User: The target is a polymorphic toxin type 50 domain-containing protein from Fusobacterium nucleatum, possibly just one domain of it: GINNTTQVTSQNPNASINKTQSGKVPLNVGKQGKHVVGHPNYIAGRSEVTDMQTASNILNDFQGTGQKIERDGKILKEIVDTQGKYTGVFVDEKTGQRSITSRFTIHYDSKGTAHIVPANPNPK

The starting design is a 67-residue minibinder: MTEVERQHAALDQLEVDLDDLENSLLAQRSGSSSTASRAYLIREITRTDRQIEAAKTRIIEIDRANA

In silico complex, binder last:
Amino acid sequence: GINNTTQVTSQNPNASINKTQSGKVPLNVGKQGKHVVGHPNYIAGRSEVTDMQTASNILNDFQGTGQKIERDGKILKEIVDTQGKYTGVFVDEKTGQRSITSRFTIHYDSKGTAHIVPANPNPK
Amino acid sequence: MTEVERQHAALDQLEVDLDDLENSLLAQRSGSSSTASRAYLIREITRTDRQIEAAKTRIIEIDRANA
């Protein structure tokens, strides 16, 4: 690798997220699958992303562009607004109400991966 | 140990627990598991996800108070 760090120095070499030292944080397919109808891990009643490709596209296009929440060098979440480029279904936890949203939370995990969950289209 | 350090430690452990549950769920879809086993795993995954979100929310609340 270059200089004892990651080999892929063409990636984002360092950022406020805990795994961007070598570049973009990759999608966790297993965690994402809980939110994709038809995936083996799918769990009904949660917010939904259309398919795995949409989740990958959101992560690739919007990672680093949103409101980051981090502490002690560990990024926890990032809230992105795709402004209609990608949509998903937000499911209100209390009511089960479904609404179309272009807002997503990128959930970062301690394994250096992330997954995408639709967020409330009208926060607050 | 500070509250925020406690919450980060909890997140690390919860992620390990969640991985184990998710892998168990995936393995069961290919096998001979009973419906009760799948329902148990889904319930435990949901509880663990909520605990993770609660821990993250707590850290965010602490961070906002310090900003």

What does the site look like?

Model: All structures and outcomes here are computed, not measured. The site is rich in positive charge. The target presents K31 and K34 on a helix, I69, R71, L76, K77 and H107 on strands, and P40, I43, R46, E93, D109 and K111 on loops. The binder meets them with two helices bearing many acidic side chains.

User: How does the binder fare with E15->Q + E22->M?

Model: Both glutamates sit on the first helix and form salt bridges with target K31. E15 also touches target D109, and E22 pairs with target K34. The modelled interaction gets much weaker, with no reliable placement of the binder. Losing negative charge beside the lysines is a plausible cause, though the two effects cannot be separated.

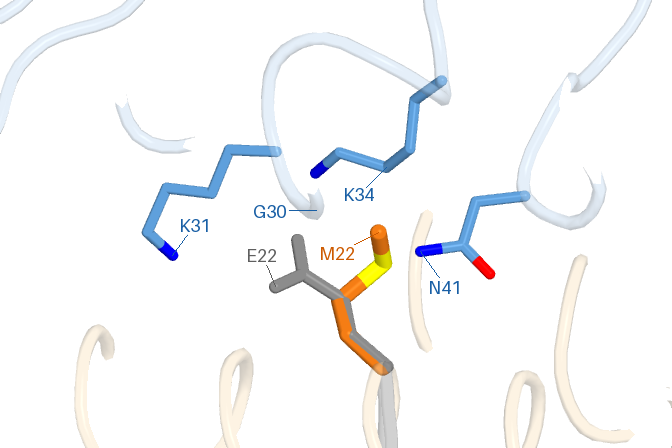
E22->M overlaid on the earlier pose near target K31 and K34, with the old side chain gray, the new one orange and target residues blue. Each close-up shows one of several predicted models, with close polar atoms joined by dashes; only those that persist from model to model count as bonds in the text.

User: What about R29->Q + E53->R?

Model: R29, on the first helix, rests against target P40. E53, on the second, forms a salt bridge with target K77 and a hydrogen bond with H107. This candidate scores far below the start, and its position is uncertain. Arginine facing K77 may be repelled, but either replacement could contribute.

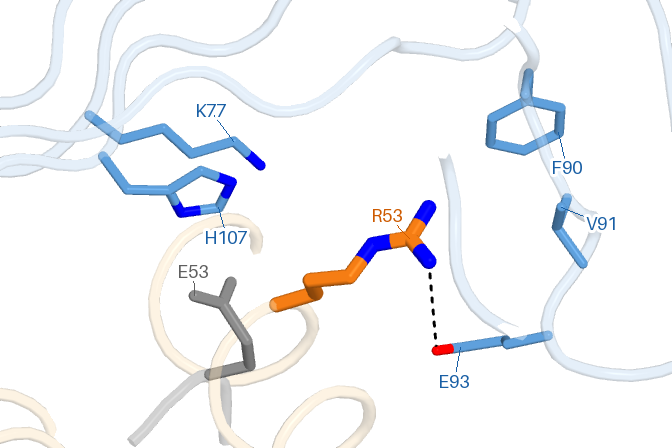
E53->R with target K77, E93 and H107.

User: And L11->Y + K56->L?

Model: L11, on the first helix, only grazes target L76. K56, on the second, lies against target L76 and K77 and hydrogen-bonds to the backbone of L76 and Y108. The calculation disfavors the pair and finds no dependable pose. Leucine's side chain cannot make those hydrogen bonds, and tyrosine's bulk might also interfere.

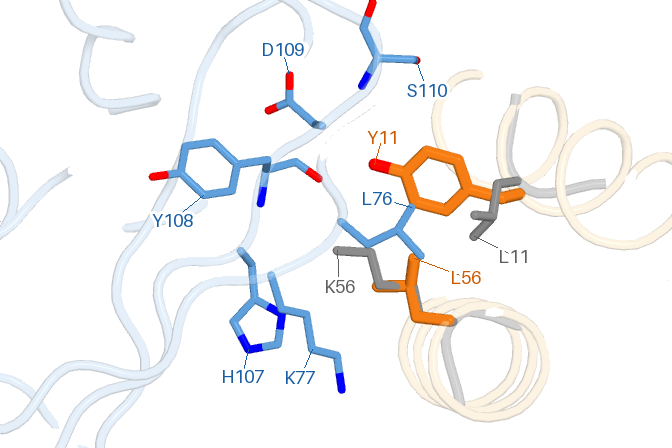
L11->Y + K56->L on the earlier pose, near target L76, K77 and Y108.

User: What happens with V4->F + I42->L?

Model: V4, early in the first helix, touches target R71, while I42 on the second meets target I43. The modelled interface deteriorates and the docking becomes uncertain. Both replacements remain hydrophobic, so shape may matter, but the contacts offer no clear explanation.

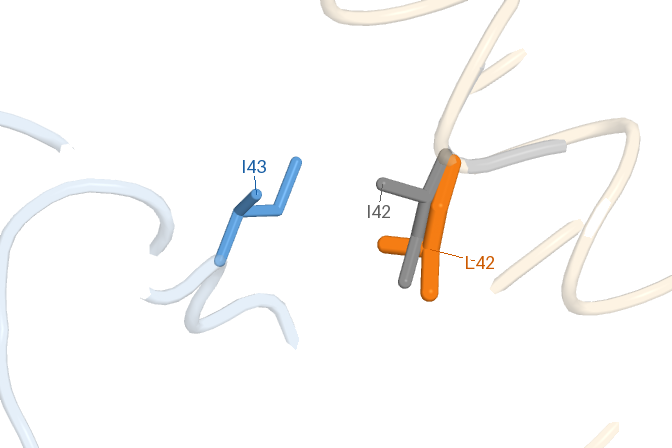
I42->L on the earlier pose, beside target I43.

User: How about E53->S alone?

Model: This replaces the binder's partner for target K77 and H107. The modelled interaction gets much weaker, leaving no trustworthy pose. Serine is short and neutral, so together with the arginine candidate it suggests that this position needs glutamate's reach and negative charge.

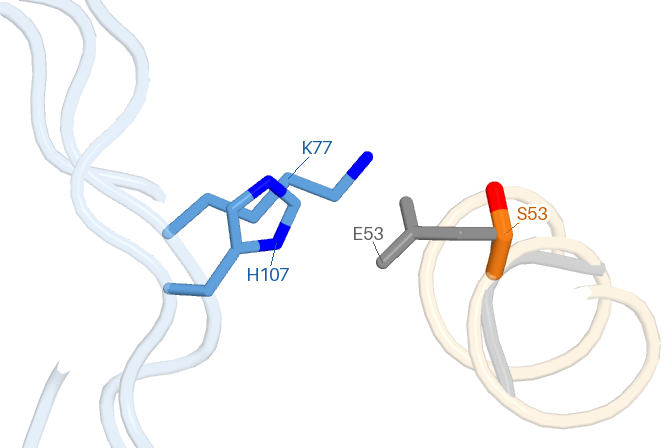
E53->S on the earlier pose, with target K77 and H107.

User: What does D49->V + R50->W do?

Model: On the second helix, D49 forms salt bridges with target K34 and R46, and R50 with target E93. The pair is strongly disfavored by the calculation, which cannot place the binder with confidence. Hydrophobic groups probably suit these charged partners poorly, though neither replacement is isolated.

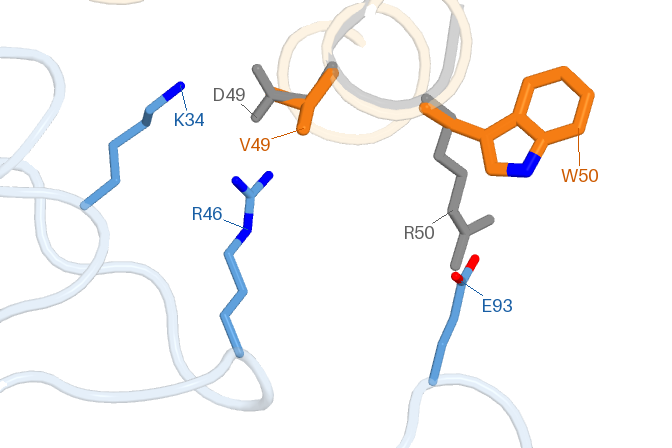
D49->V + R50->W on the earlier pose, with target K34, R46 and E93.

User: What about E15->L?

Model: Binder E15 pairs with target K31 and touches D109. The candidate scores below the start, without a settled pose. In this setting, leucine apparently does not make up for the missing salt bridge.

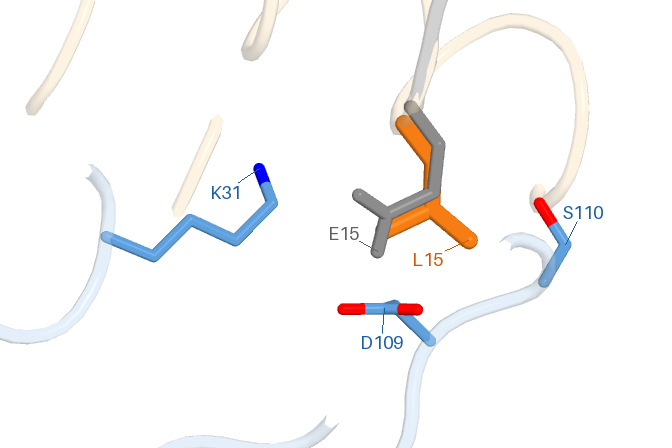
E15->L near target K31, D109 and S110.

User: And E15->V?

Model: The same glutamate, between target K31 and D109, becomes a small branched residue. The modelled interaction gets weaker and the placement is again doubtful. Valine cannot pair with lysine either, and helices accommodate it less readily.

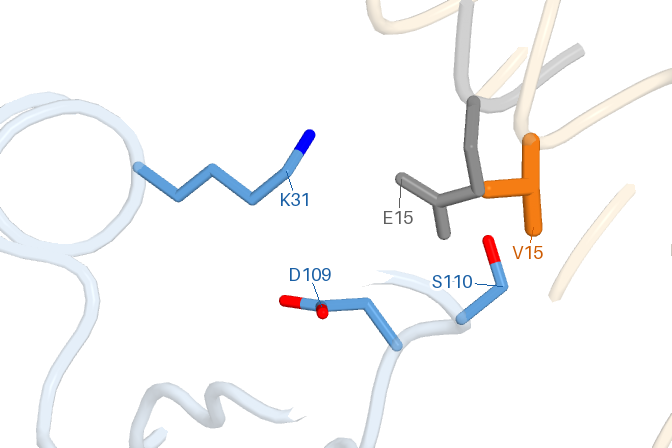
E15->V beside target K31, D109 and S110.

User: How does E15->R compare?

Model: This reverses the charge of the residue touching target K31 and D109. The modelled interface deteriorates sharply, and no convincing pose emerges. Arginine could in principle pair with D109, but repulsion from K31 may outweigh that.

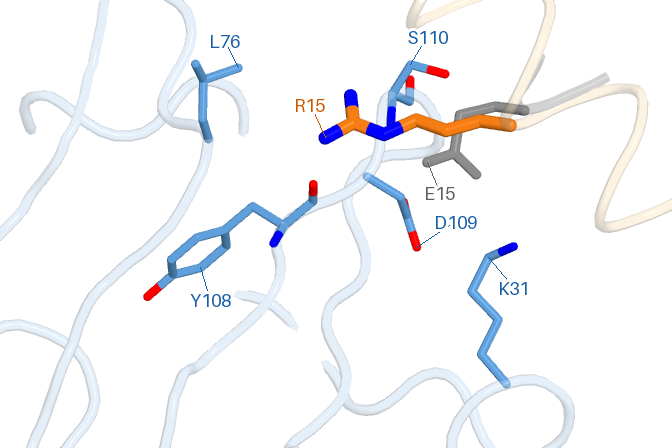
E15->R on the earlier pose, near target K31, Y108 and D109.

User: What about E22->I + I60->E?

Model: Binder E22 pairs with target K31 and K34, and I60, on the second helix, lies against target I69. The candidate scores far below the start, with no reliable docking. It removes a charge from the lysines and puts another against a hydrophobic side chain, and either could be costly.

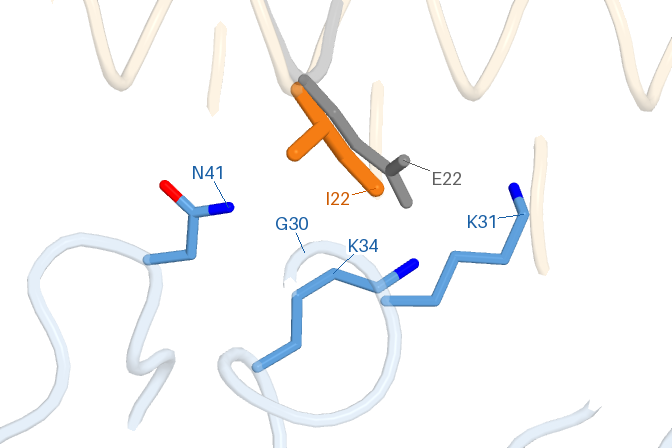
E22->I on the earlier pose, with target K31, K34 and N41.

User: And E15->N?

Model: A shorter, neutral amide replaces the glutamate at target K31 and D109. The calculation disfavors it heavily and leaves the pose unresolved. Polarity alone does not seem to substitute for the charge in the starting design.

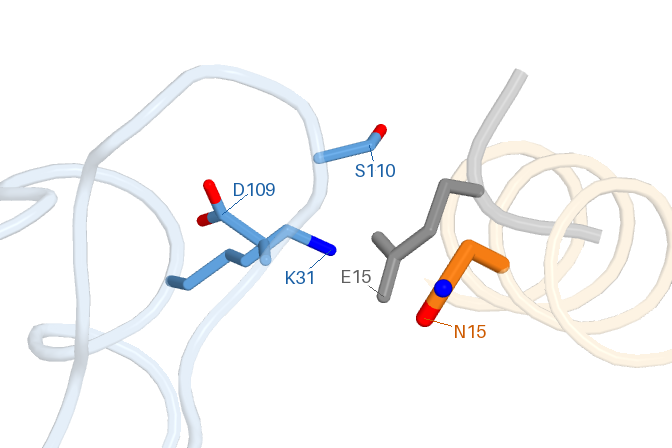
E15->N with target K31, D109 and S110.

User: What happens with H8->F?

Model: H8, on the first helix, lies against target R71. The modelled interaction gets much stronger, and this candidate becomes the running best. F8 touches both R71 and K74, plausibly because an aromatic ring sits well against long, positively charged side chains. The backbone of binder I59 and I62 now hydrogen-bonds to R71, and binder I60 reaches target E70, while binder D63 loses its salt bridge with R71.

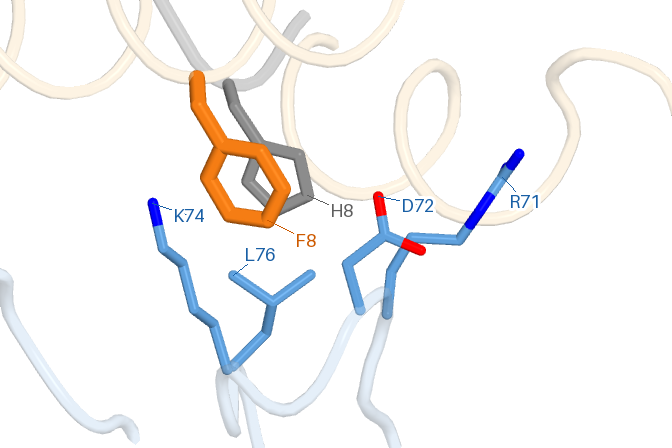
H8->F with target R71, K74 and L76.

User: With F8 in place, what does R38->Q do?

Model: R38, on the second helix, hydrogen-bonds to the backbone of target Y42. The candidate scores about level with the running best and is not kept. Q38 makes no lasting contact, but binder R29 takes over the bond to Y42, which may compensate. Binder L26 and R29 leave target P40, and binder L25 leaves N41.

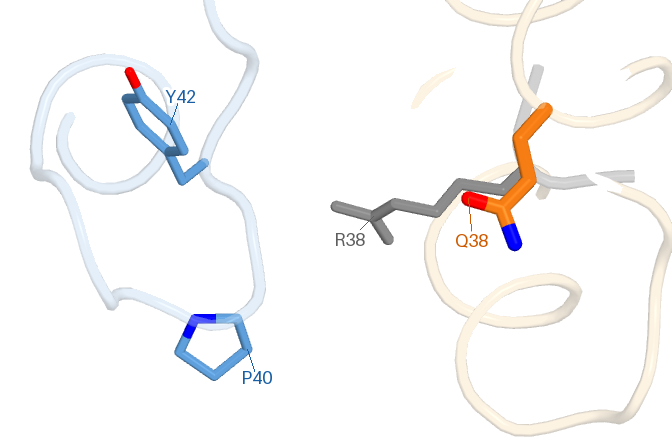
R38->Q near target P40 and Y42.

User: How about R29->L + G31->A?

Model: Binder R29 rests on target P40, while binder G31, also on the first helix, has no consistent target contact. The modelled interface deteriorates greatly, and the binder's placement is uncertain. Alanine usually suits a helix better than glycine, so the result has no obvious explanation.

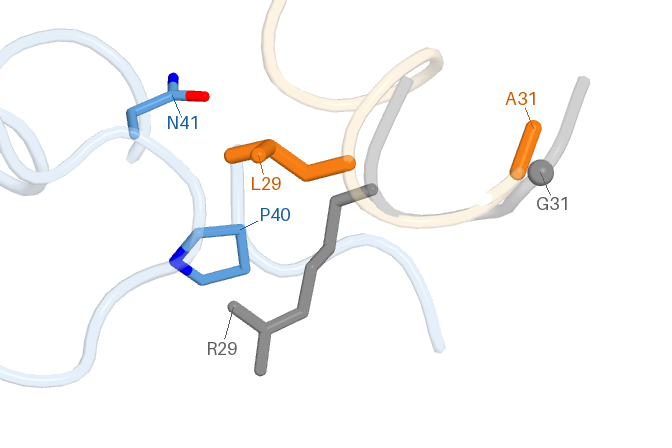
R29->L + G31->A on the earlier pose, near target P40 and N41.

User: And R29->L + T48->V?

Model: Again binder R29 starts against target P40, and T48, on the second helix, has no regular partner on the target. This pair scores far below the running best. L29 still touches P40, V48 gains nothing, and binder V4 loses contact with target R71. These small changes hardly explain the drop.

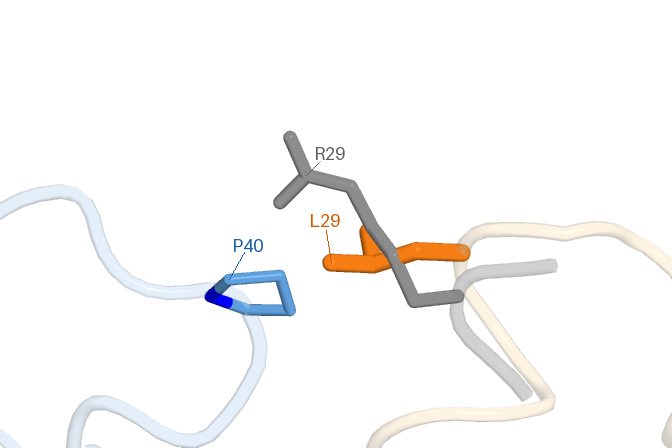
R29->L beside target P40.

User: What does E15->L do in the F8 design?

Model: Here binder E15 touches target D109, putting like charges close together, and no longer shows its salt bridge with K31. The modelled interaction gets much weaker, with no dependable pose. Removing that apparent repulsion is not enough, and the contacts do not show why.

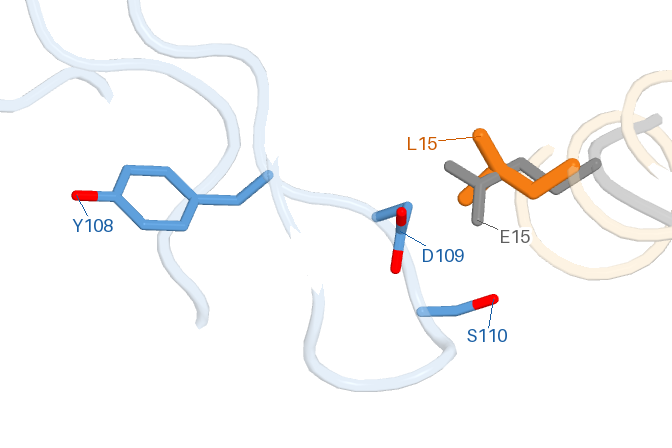
E15->L on the earlier pose, near target Y108, D109 and S110.

User: What about R29->L alone?

Model: Only the arginine against target P40 changes. The calculation strongly disfavors it. L29 keeps that contact and binder L26 gains one with target N41. However, binder T46 loses its hydrogen bond to target R46, binder I59 its backbone bond to R71, and binder I60 its contact with E70. The cost may therefore lie in how the second helix sits.

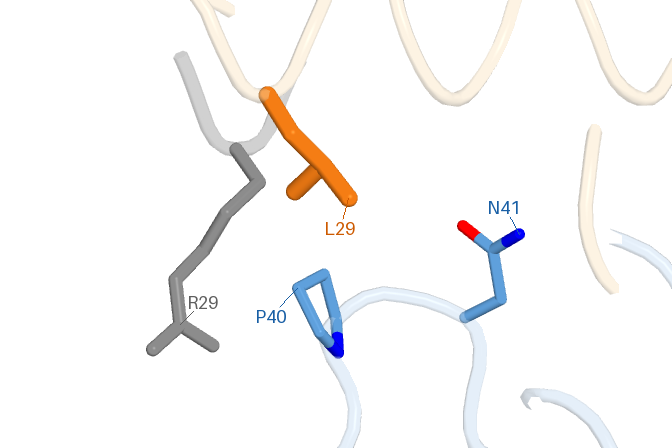
R29->L with target P40 and N41.

User: And E15->L + R29->L?

Model: In the running best, binder E15 lies by target D109 and binder R29 against P40. The modelled interface improves greatly, making this the new running best, although each replacement alone is strongly disfavored.

The binder shifts. L29 now rests on target N41, and L15 only brushes S110. Binder D12 gains salt bridges with target R71 and K74. In exchange, binder V4 leaves R71, F8 leaves K74, and binder D19 loses its salt bridge with K111 and approaches the like-charged D109. The leucines probably permit a different fit together, since L15 itself contributes little contact.

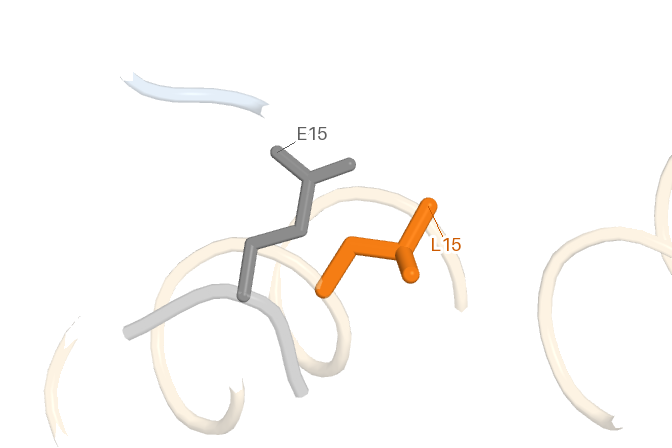
E15->L with the old binder overlaid on the new pose and no target residue near enough to draw.

User: From there, what about V16->Q?

Model: V16, on the first helix, just skims target S110 and K111. The modelled interaction is essentially unchanged, so the running best stands. Q16 touches S110 and hydrogen-bonds to its backbone and to K111, while binder N23 gains a hydrogen bond to target N28. Such bonds may merely replace ones to water.

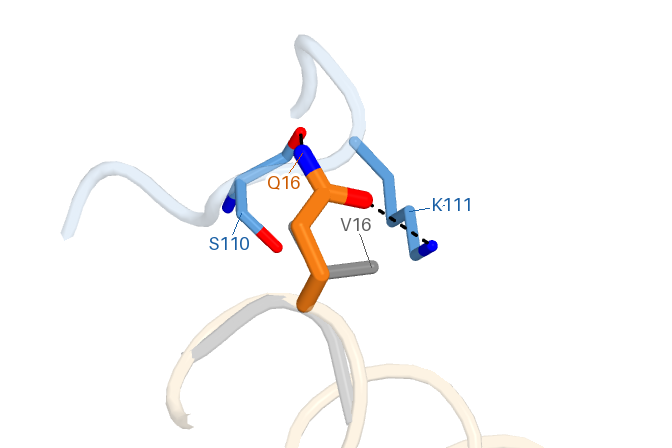
V16->Q with target S110 and K111.

User: Which design comes out best overall?

Model: The one carrying H8->F + E15->L + R29->L, which scores far above the start and has a confidently predicted interface: MTEVERQFAALDQLLVDLDDLENSLLAQLSGSSSTASRAYLIREITRTDRQIEAAKTRIIEIDRANA

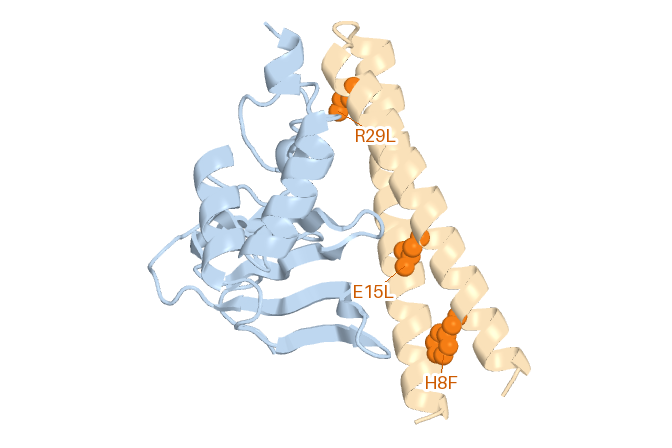
The whole final complex, with the target pale blue, the binder pale orange and side chains that differ from the start as orange spheres.

User: So what does this target want from a binder?

Model: The predictions favor acidic side chains facing its positive charges. Binder D12 pairs with target R71 and K74, D19 with K31, D20 with K111, E22 with K31 and K34, D49 with K34 and R46, and E53 with K77. Of these, only E53 is replaced on its own, so its importance is best supported. Binder K56 adds hydrogen bonds to the target backbone at L76 and Y108.

They also favor an aromatic ring at binder position 8, against target R71. Other hydrophobic contacts come from binder L26 and L29 at target N41, I42 at I43, and I59 and I60 around L76, though their individual benefit is not established.

The calculations argue against shortening or reversing the charge of E53, and every candidate that replaces E22, D49 or K56 is disfavored, albeit alongside another replacement. Extra hydrogen bonds from position 16 bring no predicted gain. Leucines at binder positions 15 and 29 are favored as a pair, in the presence of F8, and either one without the other is best avoided.